The target is a metallopeptidase family protein from Clostridia, possibly a single domain of it: MSVISIERFGDILDELAQELPGEFYDELNLGVCLEPSPKLHPQARGNDLYILGEYSCSSMGRGVVIYYGSFERLFGDLSEDGLKDEIRKTLRHEFRHHMEGRAGERGLEIEDENNLKGYLNS

The starting binder is an antibody Fv, numbered sequentially along each chain: VH: DVQLVESGGGLVQPGGSRKLSCAASGFTFSKDKMHWVRQAPEMGLEWVAYITGSGFVIYYGDTVKGRFTISRDNPKNTLFLQMTSLRSEDTAMYYCARASIDKDKDNELDFYWGQGTSVTVSS VL: NIMLTQSPSSLAVSAGERVTMSCKSTQSLFDAYYNLNLLAWYQQKPGQSPKLLIYWASNRASGVPDRFTGSGSGTDFTLTINSVQPEDLAVYYCHQLSYPDTFGGGTKLEIK

Here is the predicted structure of the unmutated complex.
């Protein structure tokens, strides 16, 4: 029943970030940023559609954001190993956005849009 | 003996750039989270940036995000702060700090400040 | 982000007097995973870099005199100097280490 602390979450995130090849961090000057706060999706109908991670590409640079608070809200009942698997999936999803963004591809953006449509029509 | 020695400060014009360095010794640098903290003249302490031991998880304060880049070279025991688009409000003493929880030492706080390096942004 | 509020902002006392100062956090600093309050106290004497006094709310750092005592838990923390010495002239900062780190605004101690 215990929710993992943000400090322990950060340690897990750092471990998972080390699993990725070094070249994935090319052009990622903002790195992987851990945010304490949850982020509710703007189109959520309740407290049930949270953003777990984001890839950003702006005038400030490129970065991956991981929202600890969103994991706390959605996955607070998971074991540490289960939570680690969810963080890994999220982190790798955002890096795929990074890799596709550098190549000019939109595959994951289209997939995310289709998943949102499914949510809204359910 | 733990030492953190900052360098690279000085006078710079607004809009300019400066790269600060922090040479670390006396501990296992690659295990520790590292920080930059600054103190404007006659002001309190402001956290600037933070980087994990691996160098992959990073945090920037809102006032510097997009303009400053923290990095580390673990083989060379060196922490960096690359500053760009400098403004007069970036004028401060910049400290390199080691502040992390060491699980291998009964959860002790591994904490040291460097002596600081002064950055003055003035036209 | 967790905000720390220190009070008073300044005070002046005579040598030998007992001093207390407060640090209050907008969120609990108790971390159940580590079983620790992630709060530290620093002393910054004029012209010097900050020096660690107290870590985990109550543990005295190496070389810190017995007159310095940290206490409190959760959101309310206190630094006490039981018999202030002239060399204790400084600004005292609290620092929370529950990601992301923040500092209090400081308490300036002057000796009359």
């Amino acid at each position: 029943m215990s929710v993992i602390s943000i400090e322990r979450f950060g340690d897990i995130l750092d471990e998972l970030a080390q699993e990725l090849p070094g070249e994935f961090y090319d052009e990622l000057n903002l790195g992987v940023c851990l945010e304490p706060s949850p982020k509710l999706h703007p189109q959520a109908r309740g407290n049930d559609l949270y953003i777990l991670g984001e890839y950003s590409c702006s005038s400030m640079g490129r970065g991956v954001v991981i929202y600890y608070g969103s994991f706390e809200r959605l996955f607070g009942d998971l074991s540490e190993d289960g939570l680690k698997d969810e963080i890994r999936k999220t982190l790798r999803h955002e890096f795929r956005h990074h890799m596709e963004g550098r190549a000019g591809e939109r595959g994951l953006e289209i997939e995310d849009e289709n998943n949102l449509k499914g949510y809204l029509n359910s | 003996d733990v030492q953190l020695v900052e360098s690279g400060g000085g006078l710079v014009q607004p809009g300019g750039s400066r790269k600060l360095s922090c040479a670390a010794s006396g501990f296992t640098f690659s295990k520790d989270k590292m920080h930059w903290v600054r103190q404007a003249p006659e002001m309190g302490l402001e956290w600037v940036a933070y980087i994990t031991g691996s160098g992959f998880v990073i945090y920037y304060g809102d006032t510097v995000k997009g303009r400053f880049t923290i990095s580390r070279d673990n083989p060379k025991n060196t922490l960096f702060l690359q500053m760009t688009s400098l403004r007069s409000e970036d004028t401060a003493m910049y400290y390199c700090a080691r502040a992390s929880i060491d699980k291998d030492k009964d959860n002790e706080l591994d904490f040291y400040w460097g002596q600081g390096t002064s950055v003055t942004v003035s036209s | 982000n967790i905000m720390l509020t220190q009070s008073p902002s300044s005070l002046a006392v005579s040598a030998g007097e007992r001093v207390t100062m407060s640090c209050k956090s907008t969120q609990s600093l108790f971390d159940a995973y580590y079983n620790l309050n992630l709060l530290a106290w620093y002393q910054q004497k004029p012209g010097q870099s900050p020096k660690l006094l107290i870590y985990w709310a109550s543990n005295r750092a190496s070389g810190v005199p017995d007159r310095f005592t940290g206490s409190g838990s959760g959101t309310d923390f206190t630094l006490t100097i039981n018999s202030v010495q002239p060399e204790d002239l400084a600004v005292y900062y609290c620092h929370q280490l529950s990601y992301p780190d923040t500092f209090g605004g400081g308490t300036k101690l002057e000796i009359k």

The site has an acidic helical face (target Glu7, Asp11 and Asp14) beside an exposed strand (target Val32 to Leu34). Heavy-chain CDR-H2 spans both, while CDR-H1, CDR-H3 and the light-chain loops gather toward the start of the helix. Nothing here is measured in a lab: every structure and outcome is a computed prediction. Each candidate is built on the template, the best design so far.

Problem: Does light-chain P100L undermine what the template already does well?

Solution: Yes, predicted binding falls. Leucine keeps the contact with target Pro36 and adds target Ile6, but light-chain Tyr34 leaves target Glu7. Proline's rigidity may help shape CDR-L3, and it stays.

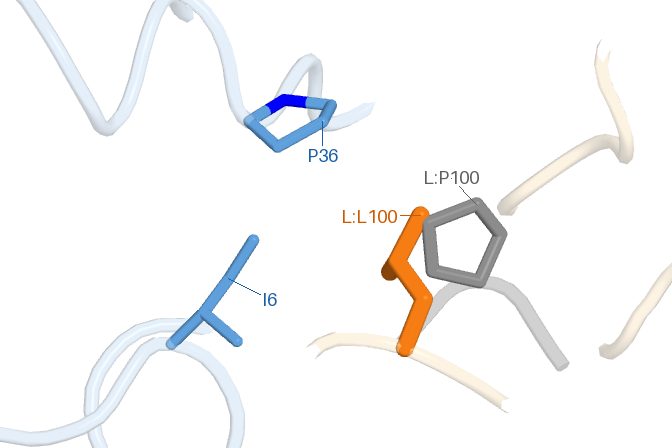
Light-chain P100L, with the old side chain gray, the new one orange, and target Ile6 and Pro36 blue. The close-ups each come from a single predicted structure, whose polar contacts are dashed; the text goes by what most predictions agree on, which may be fewer bonds.

Problem: If the template acquires heavy-chain G53K, which way does binding move?

Solution: Probably nowhere; the prediction is flat. Glycine has no steady contact, and lysine only grazes target Asp14, forming no salt bridge. The template is unchanged.

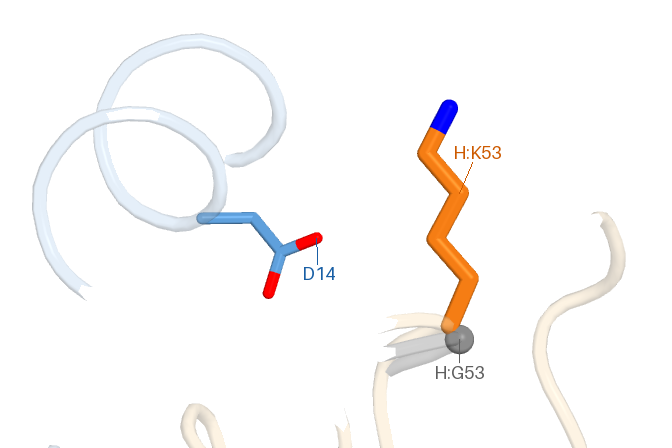
Heavy-chain G53K beside target Asp14.

Problem: Does heavy-chain K33N + K103R weaken or strengthen binding?

Solution: Neither; predicted binding is steady, and the template stands. Asn33 gives up salt bridges to target Glu7 and Asp11, while Arg103 preserves the bridge from its position to Asp11. New contacts from heavy-chain Ile58 to the target strand may offset the loss.

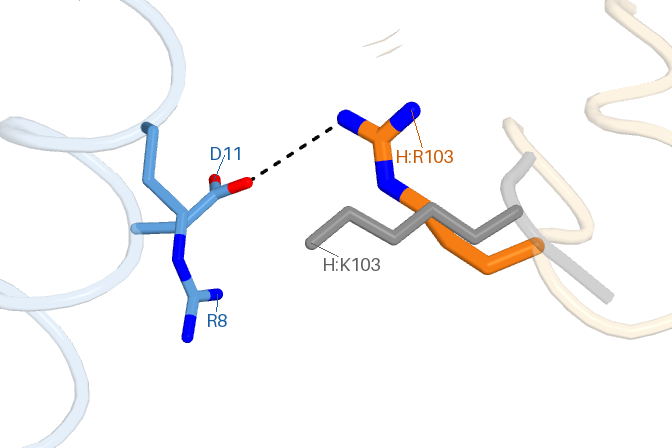
Heavy-chain K103R with target Arg8 and Asp11.

Problem: Is heavy-chain F56L + light-chain Y34R a gain or a loss?

Solution: A predicted gain, and this candidate becomes the template. Leu56 sits against target Ala17, Gln18 and Tyr25, as phenylalanine does. Arg34 trades packing against target Glu7 for a salt bridge to Asp11, suiting the acidic helix. Heavy-chain Ile58 adds a backbone hydrogen bond with target Leu34, although heavy-chain Lys33 loses both its bridges. Neither mutation can be credited alone.

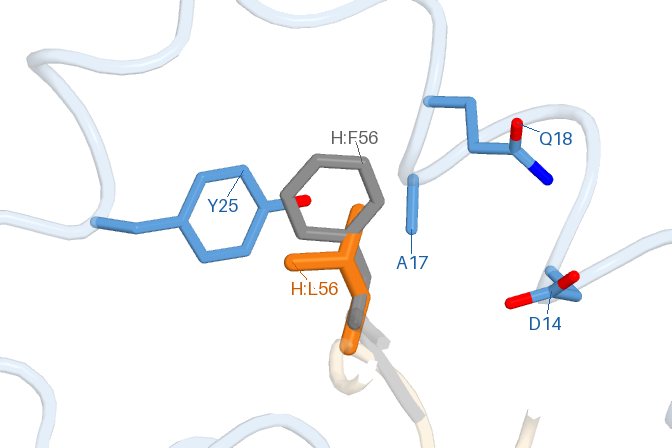
Heavy-chain F56L among target Ala17, Gln18 and Tyr25.

Problem: In the model, does light-chain L38H tighten or loosen the complex?

Solution: Neither; modelled binding is about the same, so leucine stays. Histidine meets target Glu7 more fully, while light-chain Tyr33 loses its hydrogen bond to target Arg8, perhaps an even trade.

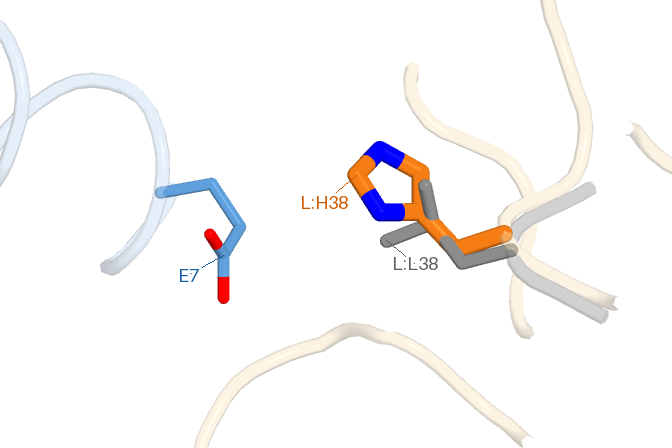
Light-chain L38H next to target Glu7.

Problem: Does heavy-chain K33F + S54G undermine the template's hold on the target?

Solution: Yes, predicted binding drops sharply, and the candidate is discarded. In the template, Lys33 only brushes target Asp11, whereas Ser54 hydrogen-bonds to target Asp14 and rests against Gln18. Losing that hydroxyl may matter, but the candidate cannot be placed reliably on the target, so the cause is uncertain.

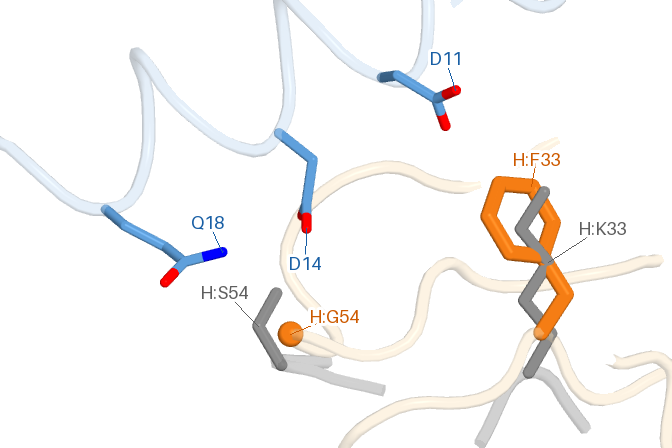
Heavy-chain K33F + S54G with target Asp11, Asp14 and Gln18.

Problem: Suppose the template takes on heavy-chain S54Q + L56E. Where does binding go?

Solution: Steeply downward, by prediction, so neither is kept. No dependable bound structure emerges. Glutamine may be too long to replace serine's bond to target Asp14, and glutamate brings negative charge to a largely nonpolar patch near that aspartate. Either could be responsible.

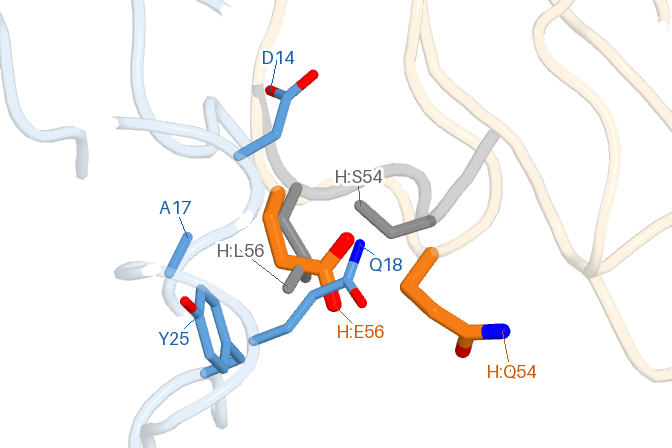
Heavy-chain S54Q + L56E with target Asp14, Ala17, Gln18 and Tyr25.

Problem: Does heavy-chain S54R + light-chain L38Y weaken or strengthen binding?

Solution: It greatly weakens predicted binding and is set aside. Despite its charge, Arg54 loses serine's bond to target Asp14 and bonds to Gln18 instead. Tyr38 leans on target Glu7, and light-chain Tyr33 switches its hydrogen bond from target Arg8 to Glu80. Replacing Ser54 is common to these large losses, though none isolates it.

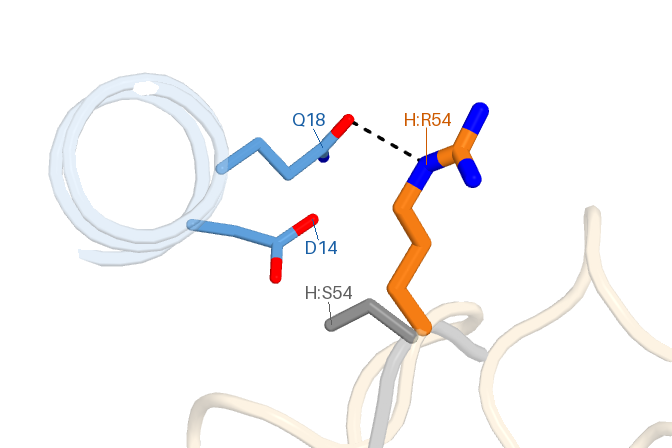
Heavy-chain S54R with target Asp14 and Gln18.

Problem: Does heavy-chain L56T + light-chain Y33T tighten or loosen the modelled complex?

Solution: It loosens the modelled complex considerably, and the template stands. Thr56 gains a hydrogen bond to target Asp14 but no longer covers Gln18. Thr33 loses tyrosine's packing and hydrogen bond with target Arg8. Threonine may be too short at one or both positions.

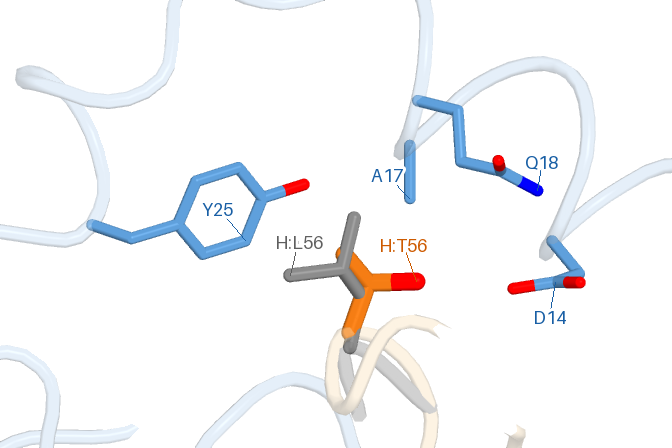
Heavy-chain L56T near target Asp14, Ala17, Gln18 and Tyr25.

Problem: Does heavy-chain T52K + I58M undermine the template's existing strengths?

Solution: No, it is predicted to build on them and becomes the template. Lys52 exchanges threonine's hydrogen bond to target Asp14 for a salt bridge to Asp11, while still lying against Asp14. Met58 keeps the backbone bonds to target Val32 and Leu34, with packing shifted from target Cys33 to Gly31. Light-chain Tyr33 also gains contacts with target Glu7 and Asp11. Charge pairing is a plausible cause, but the mutations are not separated.

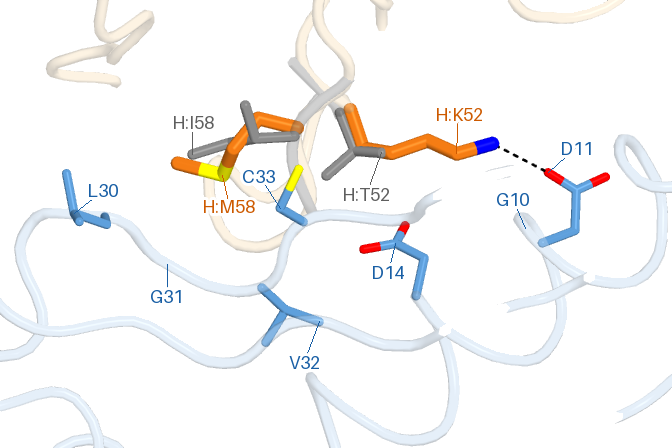
Heavy-chain T52K + I58M with target Asp11, Asp14, Gly31, Val32 and Cys33.

Problem: With heavy-chain L56F + light-chain R34Y added, which way does binding move?

Solution: Downward, the model predicts, so Leu56 and Arg34 stay. Phenylalanine makes the same contacts as leucine. Tyr34 touches target Glu7 and Arg8 and bonds to Asp11, whereas Arg34 only skims the two acids in this template. However, light-chain Tyr33 loses its own contacts with those acids, so the neighbouring tyrosines may compete.

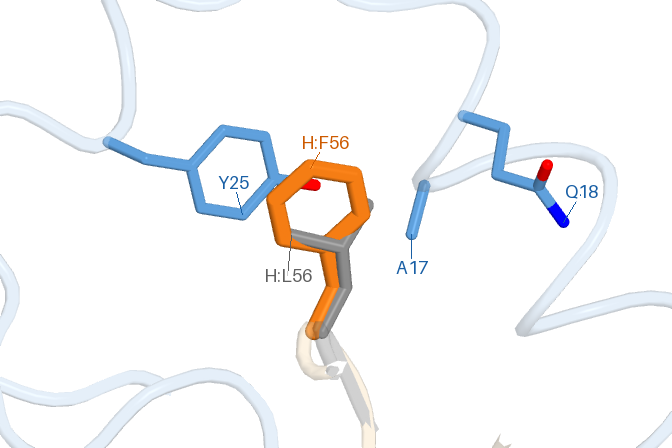
Heavy-chain L56F among target Ala17, Gln18 and Tyr25.

Problem: Does light-chain S98R weaken or strengthen binding?

Solution: Neither; computed binding holds steady, and serine stays. Serine lightly touches target Ile6 and Glu7, and arginine merely brushes Glu7 without forming a salt bridge.

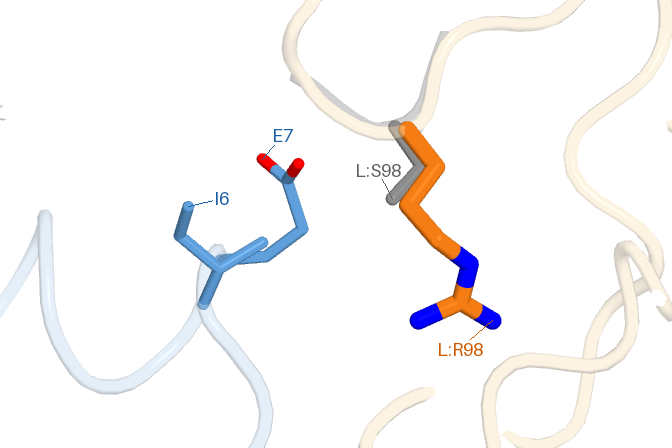
Light-chain S98R near target Ile6 and Glu7.

Problem: Would you call light-chain S98T + Y99W a gain or a loss?

Solution: A predicted loss, so it is dropped. Position 98 remains marginal. Trp99 retains packing with target Ile6 but loses tyrosine's contact with Pro36 and its hydrogen bonds to target Glu7 and the Leu34 backbone. Light-chain Tyr33 also loses contacts. New salt bridges from heavy-chain Lys33 and Lys52 apparently cannot compensate.

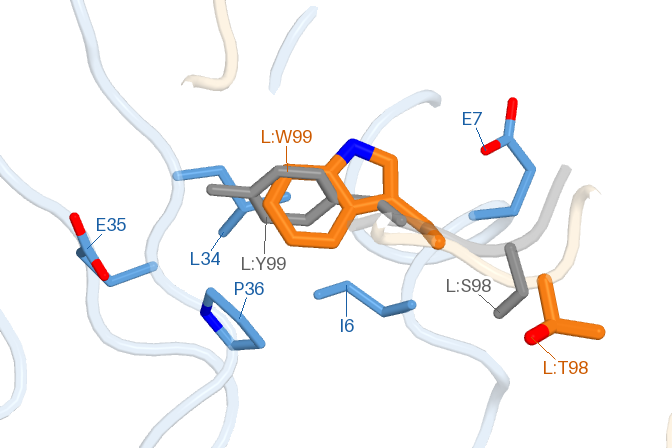
Light-chain S98T + Y99W with target Ile6, Glu7, Leu34 and Pro36.

Problem: In the model, does heavy-chain K52I + M58I tighten or loosen the complex?

Solution: It loosens the modelled complex, and the template stands. Ile52 still touches target Asp14 but cannot form the bridge to Asp11. Ile58 keeps the backbone pairing but lacks the contact with target Gly31. This supports the lysine and methionine pair without showing which matters more.

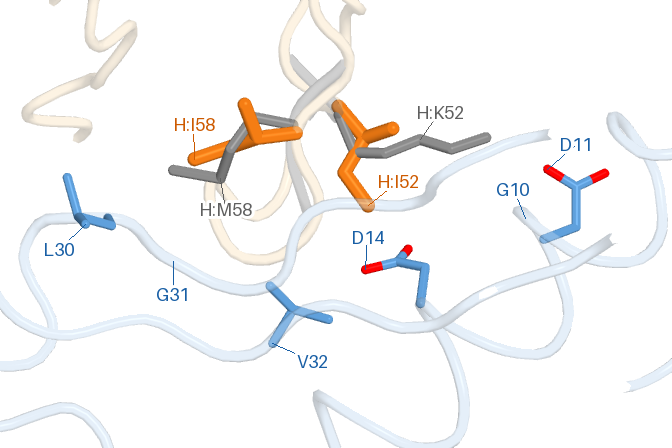
Heavy-chain K52I + M58I with target Asp11, Asp14, Gly31 and Val32.

Problem: Does light-chain S98G undermine what the template does well?

Solution: No, it keeps pace in the prediction, though it is not adopted. Serine's faint contacts with target Ile6 and Glu7 vanish, as does the bond from the light-chain Tyr99 backbone to Glu7. These interactions therefore seem dispensable.

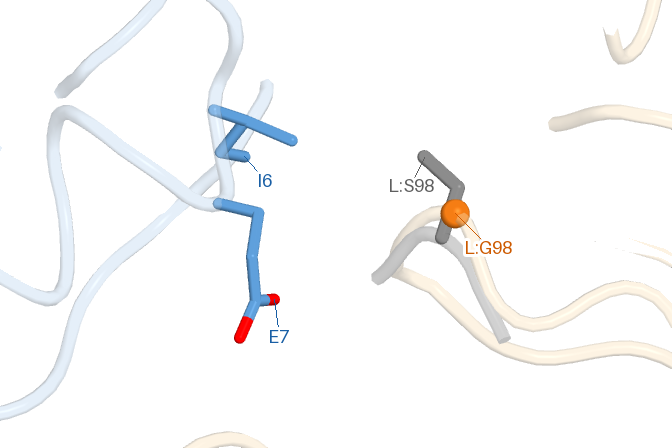
Light-chain S98G near target Ile6 and Glu7.

Problem: If the template acquires heavy-chain V57T, where does binding go?

Solution: Upward, by prediction, and the mutation is kept. Threonine has nearly valine's shape, so it preserves packing with target Leu13 and Asp14 while also touching Val32 and adding a hydrogen bond to Asp14. Heavy-chain Tyr59 gains a bond to the target Gly10 backbone, and light-chain Tyr99 settles against target Leu34. This lone mutation earns the credit, probably because its hydroxyl suits a spot that is partly nonpolar and partly acidic.

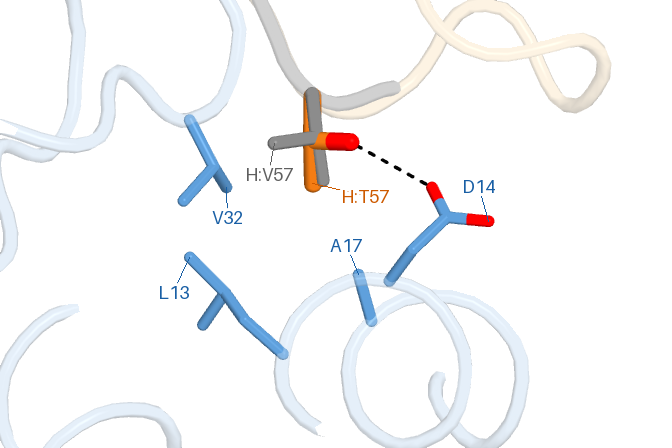
Heavy-chain V57T with target Leu13, Asp14, Ala17 and Val32.

The best design, predicted to bind far better than the start, carries heavy-chain T52K + F56L + V57T + I58M and light-chain Y34R: VH: DVQLVESGGGLVQPGGSRKLSCAASGFTFSKDKMHWVRQAPEMGLEWVAYIKGSGLTMYYGDTVKGRFTISRDNPKNTLFLQMTSLRSEDTAMYYCARASIDKDKDNELDFYWGQGTSVTVSS VL: NIMLTQSPSSLAVSAGERVTMSCKSTQSLFDAYRNLNLLAWYQQKPGQSPKLLIYWASNRASGVPDRFTGSGSGTDFTLTINSVQPEDLAVYYCHQLSYPDTFGGGTKLEIK

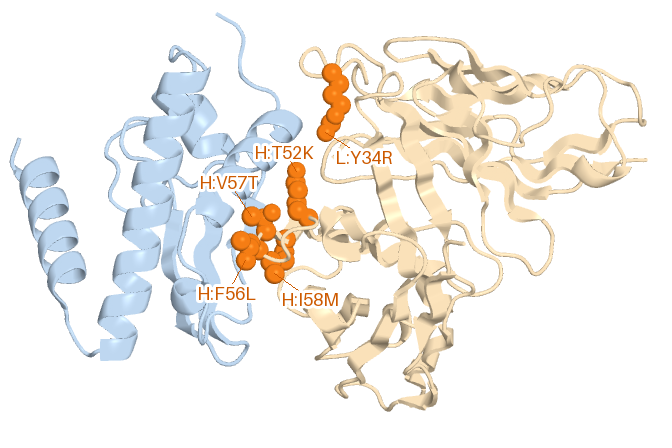
The whole final complex, with the target pale blue, the binder pale orange, and side chains that differ from the start as orange spheres.

The predictions favor a binder whose CDR-H2 grips strand and helix together. Heavy-chain positions 56 and 58 pair through their backbones with the target strand at Val32 and Leu34, and their nonpolar side chains, leucine and methionine, cover the patches around target Tyr25 and Gly31. Small hydroxyl residues at heavy-chain 54 and 57 serve target Asp14. Long positive side chains at heavy-chain 52 and light-chain 34 meet target Asp11, the latter also reaching Glu7. Tyrosines at light-chain 33 and 99 combine packing with hydrogen bonds around target Arg8 and Leu34. Of these preferences, only heavy-chain Thr57 is tested alone.

The predictions argue against replacing heavy-chain Ser54 or those two tyrosines, and against acidic or short polar residues at heavy-chain 56, although this evidence comes from paired mutations. They also prefer proline to leucine at light-chain 100. Positive charge at the fringe, as at heavy-chain 53 or light-chain 98, brings no predicted benefit; it seems most useful where it can pair directly with the target's acids.